The target is a DUF7344 domain-containing protein from Haladaptatus, or possibly one domain of it.

Target sequence: MPSAPKRLTNRELAERSHSTSRSDVPLNVLFRILSDRVRRRLLLLLSSGDGWISIDELADELLAERDATSRESLLVALHHTHLPQMADAGLLAYDSETDAVRYRSDARLERLLDEITAFDG

Starting binder sequence: PSRTEREFRRLERLMHRLGAGEFGPADPAALRELARLADRMARLVTDPDRREIIALARAYLRAQQ

All structures and changes in binding described here were predicted by computation, and none was measured.

The first mutant carried Ile53Phe, in the binder's third helix, and predicted affinity rose. Isoleucine had only grazed the target's Ser35 and Arg40, whereas phenylalanine lay against Phe31 and Ser35, and binder Tyr60 gained contact with target Asn28. The larger ring probably filled space that isoleucine left open. The change was kept.

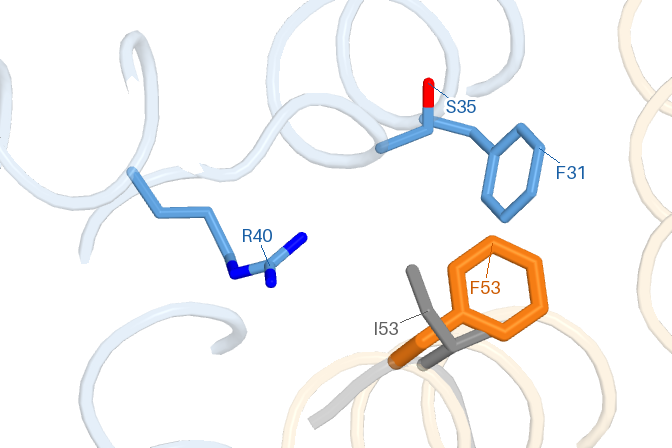
Ile53Phe near target Phe31, Ser35 and Arg40, with the old side chain in gray, the new one in orange and target residues in blue. These views use one predicted model apiece and draw its polar contacts as dashes; a bond that most other predictions lack is treated as absent in the text.

Ala42Phe in the second helix and Tyr60Leu in the third came together, and predicted affinity fell sharply from that of the best design so far. Tyr60 had covered the target's Leu27, Asn28 and Phe31; leucine kept Phe31 and met Leu112 instead. Phe42 found no lasting partner, and binder Ala55, Leu56 and Arg58 lost contacts. Either the missing ring or the added bulk could have unsettled the fit, and both changes were dropped.

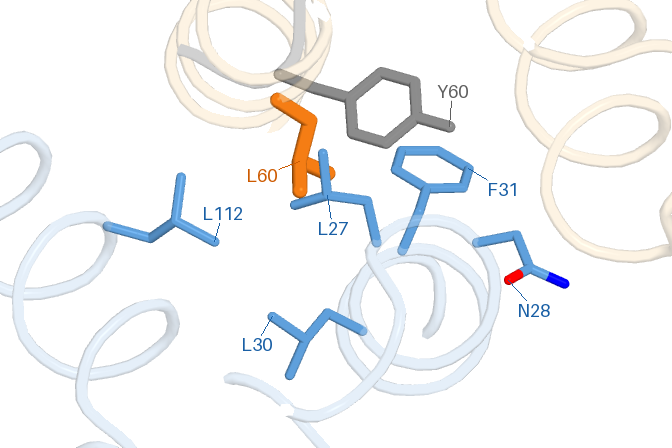
Tyr60Leu with target Leu27, Asn28, Phe31 and Leu112.

Met15His, in the first helix, left predicted affinity about level. Histidine kept methionine's contact with target Phe31 and added Ser35. Binder Leu18 and Leu31 gained contact with Phe31 while Phe53 and Leu56 lost it, so gains and losses may have cancelled. Methionine stayed.

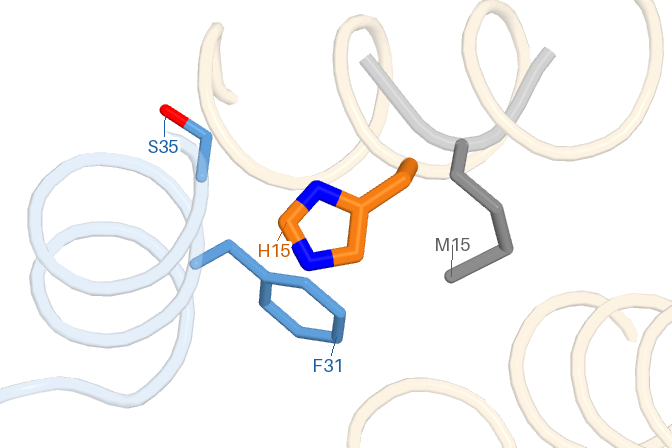
Met15His beside target Phe31 and Ser35.

Arg51Trp, early in the third helix, was expected to hurt. Arginine had rested against target Phe119 and formed a salt bridge with Asp120. Tryptophan kept only Phe119, and several other binder residues lost contacts. The lost charge pair may have contributed, as may the bulk of a rigid ring. The change was discarded.

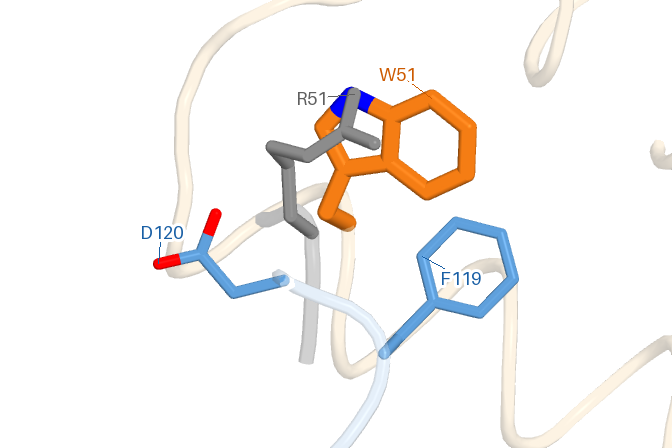
Arg51Trp with target Phe119 and Asp120.

With Met15Lys, predicted affinity dropped steeply. Lysine touched the target's Phe31 and Ser35, just as histidine had, but the salt bridge from binder Glu52 to target Arg41 disappeared. A full positive charge was probably a poor match for a nonpolar ring on an arginine-rich surface, where a largely neutral histidine was tolerated. Lysine was not kept.

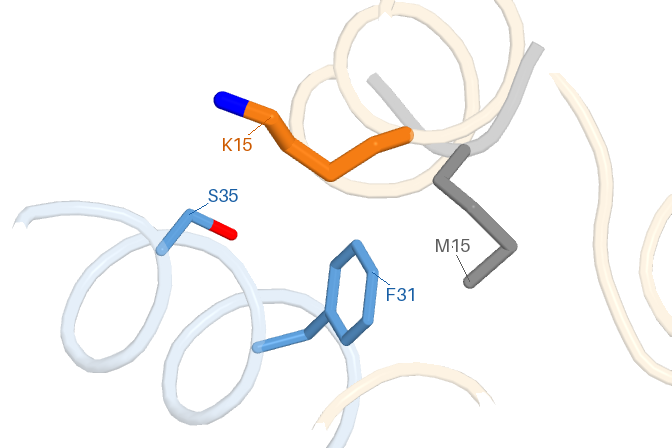
Met15Lys beside target Phe31 and Ser35.

Ala55Asn, in the middle of the third helix, made little difference to predicted affinity. Alanine had sat against target Ile116 and Phe119. Asparagine gave up Phe119 but hydrogen-bonded to the backbone of Ile116, apparently an even trade. Alanine was retained.

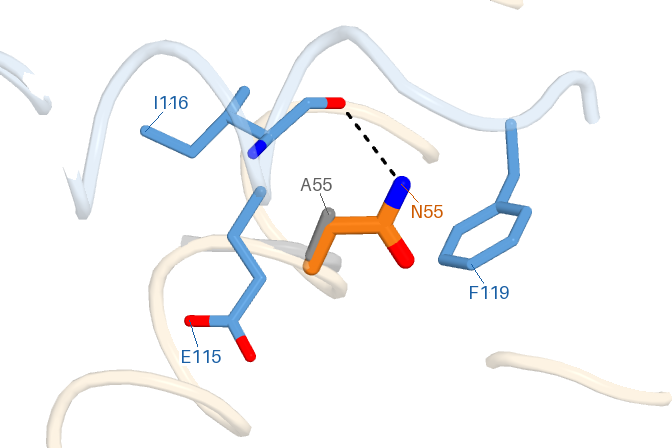
Ala55Asn near target Glu115, Ile116 and Phe119.

The next mutant, Glu52Trp in the third helix, was expected to hurt badly. Glutamate had formed salt bridges with the target's Arg40 and Arg41. Tryptophan lay against Arg40, Leu113 and Ile116, but this nonpolar contact seemingly could not replace an acid between the arginines. The change was set aside.

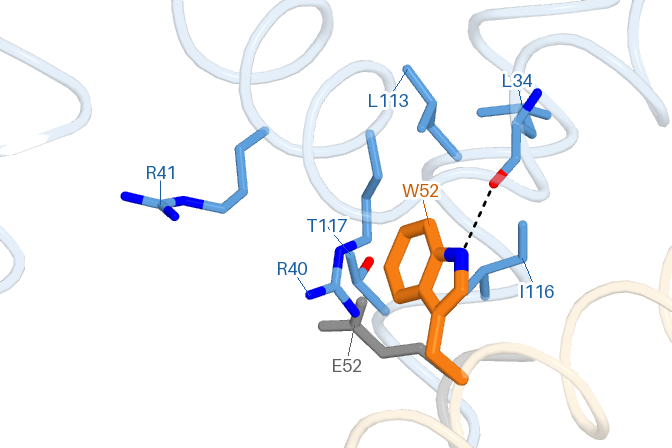
Glu52Trp among target Arg40, Arg41, Leu113 and Ile116.

Predicted affinity also fell with Ile54Gly. Isoleucine had only brushed target Phe119, and glycine made no lasting contact, while binder Arg51 lost its hold on Phe119 and Asp120. Glycine favors helices poorly, so it may have loosened this stretch of the third helix. Isoleucine stayed.

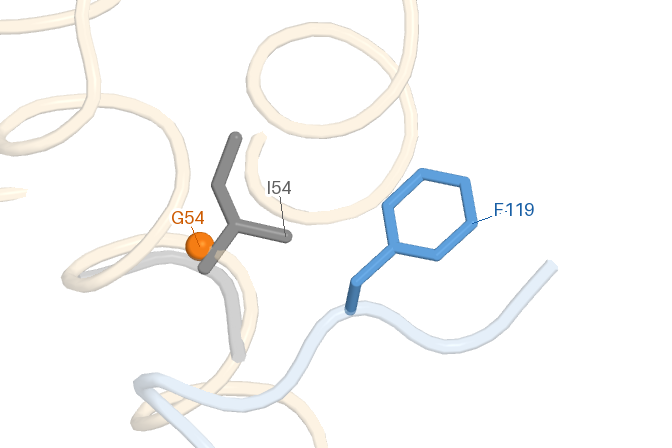
Ile54Gly near target Phe119.

Met15Phe and Ala63Ile, made together, were expected to help. Phe15 kept the contact with target Phe31, and Ile63, near the end of the third helix, reached Phe31 as well as the Leu27 that alanine had touched. Binder Asp49 gained a salt bridge to target Arg41 and a backbone hydrogen bond with Arg40, although binder Arg51 lost its salt bridge and Phe53 left Phe31. Fuller nonpolar cover of Phe31 was a plausible cause, but neither change could be credited alone. This mutant became the best design so far.

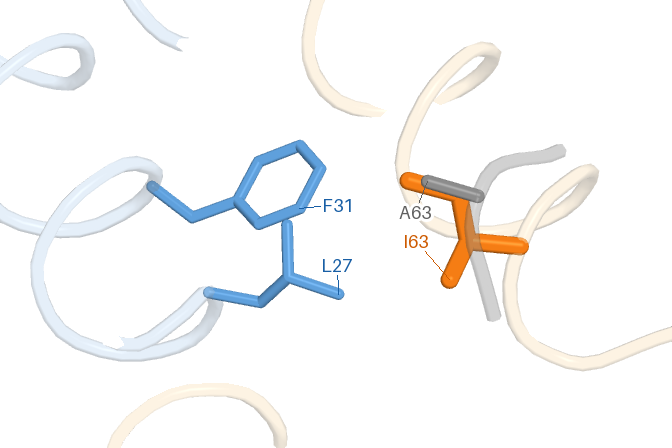
Ala63Ile with target Leu27 and Phe31.

Phe23Ile, in the loop after the first helix, was combined with Glu52Asp, and predicted affinity fell a long way. Phe23 had touched the target's Leu27, Asn28 and Phe31, and isoleucine held none of them. Asp52 touched Ile116 but lost the salt bridges to Arg40 and Arg41, perhaps because it was too short to reach. Binder Asp49 also lost its bridge to Arg41. Neither change was kept.

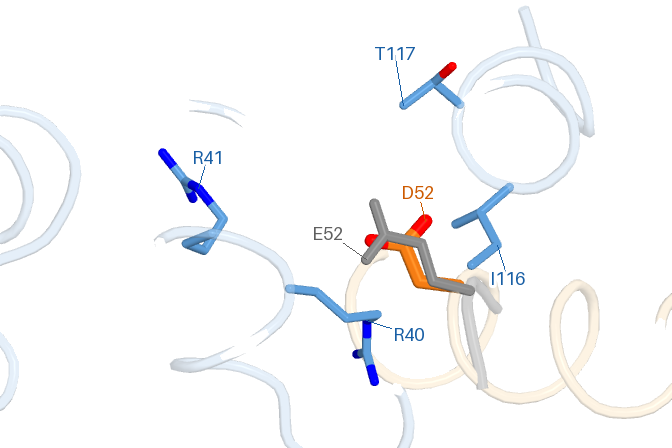
Glu52Asp with target Arg40, Arg41, Ile116 and Thr117.

Pairing Phe23Ile with Pro25Glu, in the same loop, left predicted affinity essentially unchanged. Ile23 again lost the ring's contacts, and position 25 had no lasting partner before or after. Unless Glu25 compensated in some unseen way, this pointed to Glu52Asp as the main cause of the previous fall. The loop stayed as it was.

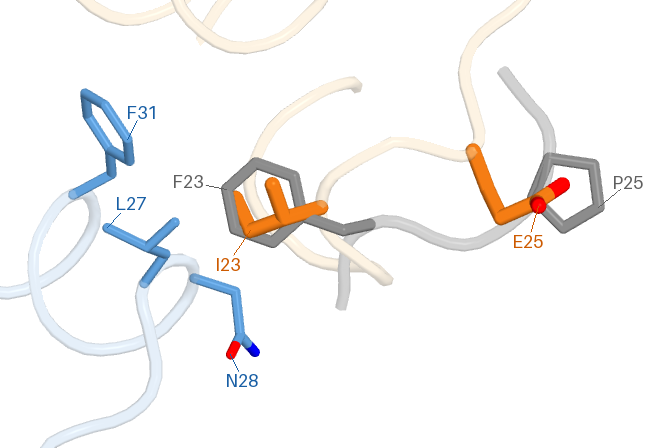
Phe23Ile and Pro25Glu with target Leu27, Asn28 and Phe31.

A large fall in predicted affinity followed Asp49Leu and Arg62Asn, at opposite ends of the third helix. Asp49 had formed salt bridges with target Arg37 and Arg41 and a backbone hydrogen bond with Arg40; leucine merely leaned on Arg37. Asn62 lost arginine's salt bridge to target Glu115. Charge pairing was thus removed at both ends, and this mutant could not show which loss mattered more. Both changes were dropped.

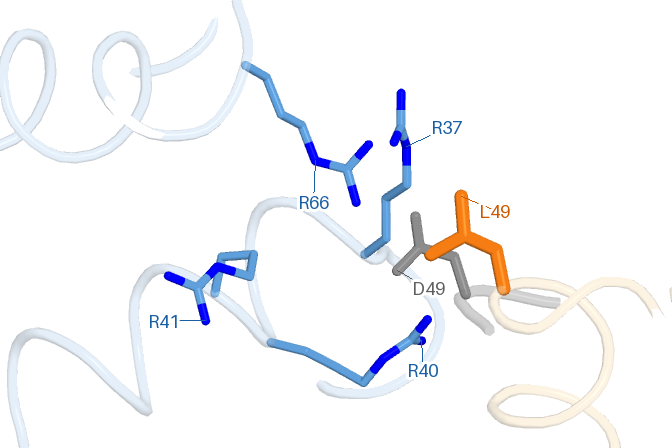
Asp49Leu among target Arg37, Arg40, Arg41 and Arg66.

Ile63Phe was expected neither to help nor to hurt. The ring touched the same target residues as isoleucine, Leu27 and Phe31, which suggested that extra size had little more to cover here. Isoleucine remained.

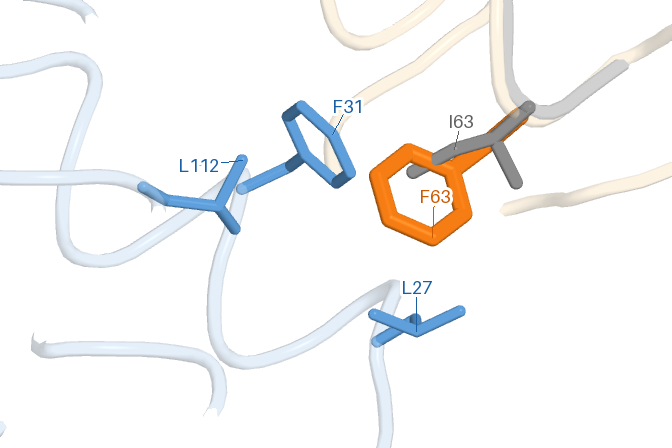
Ile63Phe near target Leu27, Phe31 and Leu112.

Gly19Val, late in the first helix, raised predicted affinity. Glycine had scarcely reached target Asn28, while valine fitted against Asn28, Phe31 and Arg32, and binder Phe23 gave up its contact with Asn28. A compact nonpolar side chain probably filled a gap beside Phe31. The change was carried forward.

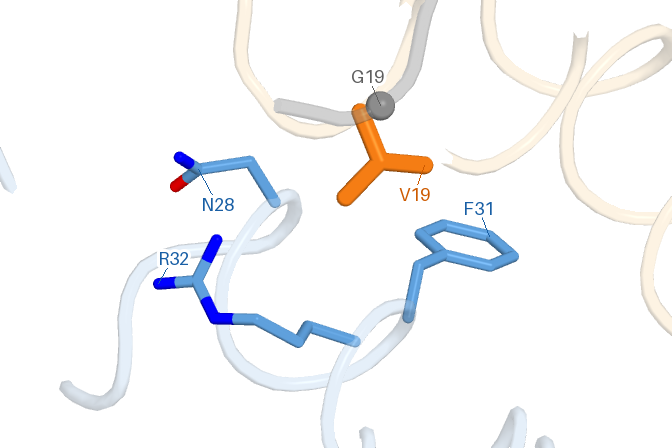
Gly19Val with target Asn28, Phe31 and Arg32.

Phe15Val was expected to hurt severely. In the best design so far, Phe15 spanned the target's Phe31 and Ser35, and valine reached only Phe31. Being nonpolar was apparently not enough: methionine, histidine and phenylalanine all extend further, and valine's branched shape also suits a helix less well. Phenylalanine stayed.

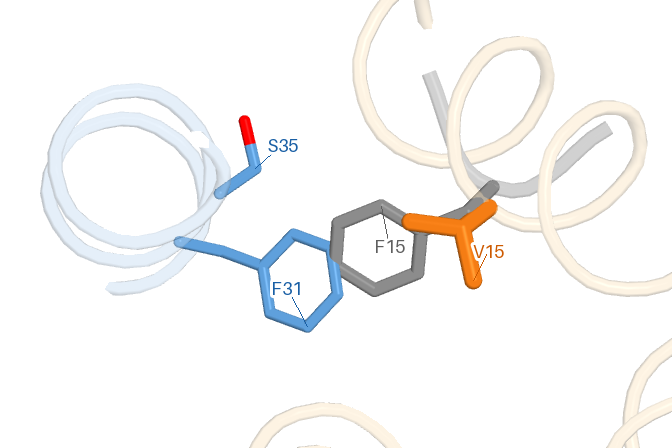
Phe15Val beside target Phe31 and Ser35.

Predicted affinity held steady with Ala55Ser. Serine kept target Ile116 and lost Phe119, as asparagine had, so this position's contact with Phe119 seemed to be worth little. The change was not adopted.

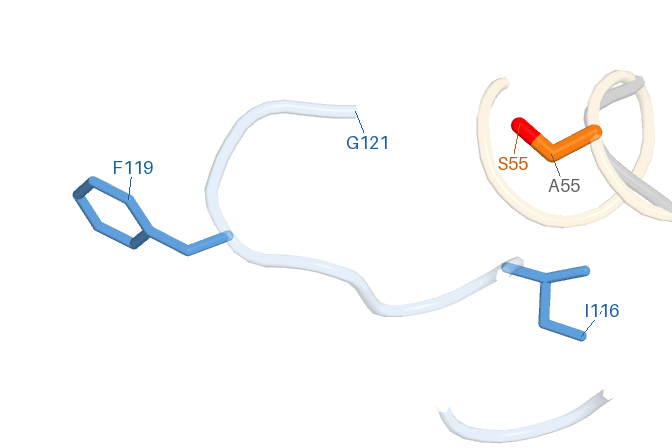
Ala55Ser near target Ile116 and Phe119.

His16Val, in the first helix, had no clear effect on predicted affinity. Both side chains only skimmed target Ser35, consistent with a position at the rim of the interface. Histidine was left in place.

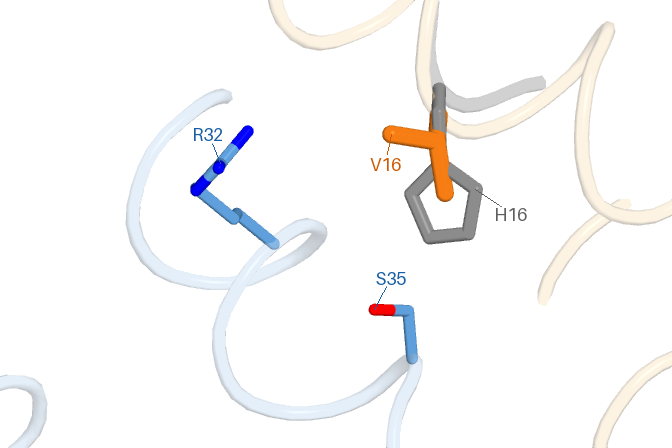
His16Val near target Arg32 and Ser35.

For Arg62Phe, predicted affinity stayed about the same. The salt bridge to target Glu115 vanished and the ring found no lasting partner. That bridge therefore looked dispensable, making Asp49Leu the likelier cause of the fall seen when it was paired with Arg62Asn. Arginine was retained.

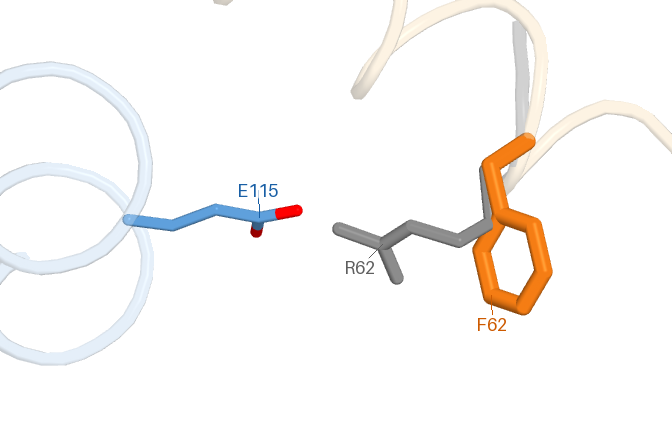
Arg62Phe with target Glu115.

The best design overall carried Met15Phe, Gly19Val, Ile53Phe and Ala63Ile. Its predicted affinity was far above that of the starting binder, and its interface was modelled with confidence.

Final binder sequence: PSRTEREFRRLERLFHRLVAGEFGPADPAALRELARLADRMARLVTDPDRREFIALARAYLRIQQ

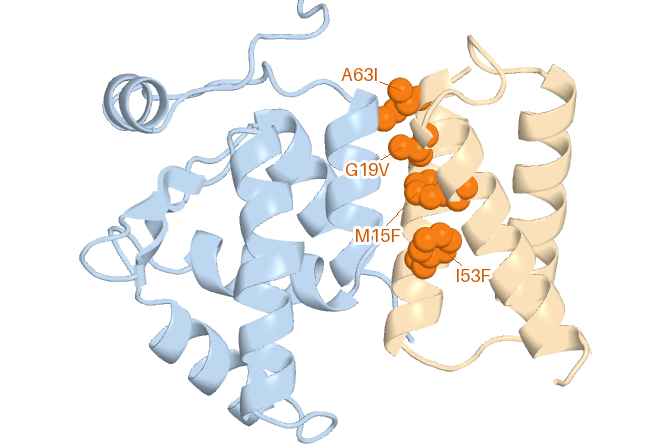
The final complex, with the target in pale blue, the binder in pale orange and the side chains that differ from the start as orange spheres.

The predictions favored a binder that surrounded target Phe31 with nonpolar side chains from the first and third helices. That meant a long, uncharged residue such as phenylalanine at binder position 15, valine rather than glycine at 19, and isoleucine or phenylalanine at 63, with Phe53 alongside against target Ser35. Binder Leu56 and Tyr60 completed this patch, although Leu56 was never varied and Tyr60 was changed only as part of a pair.

The predictions also favored acids facing the target's Arg37, Arg40 and Arg41. Binder position 52 was best served by glutamate, with both its charge and its length, and position 49 probably by aspartate. Position 55 accepted small or modest polar side chains against target Ile116, and positions 16, 62 and probably 23 tolerated substitution. The changes to avoid were lysine or valine at 15, tryptophan at 51 or 52, glycine at 54, and any that broke the salt bridges to the target's arginines.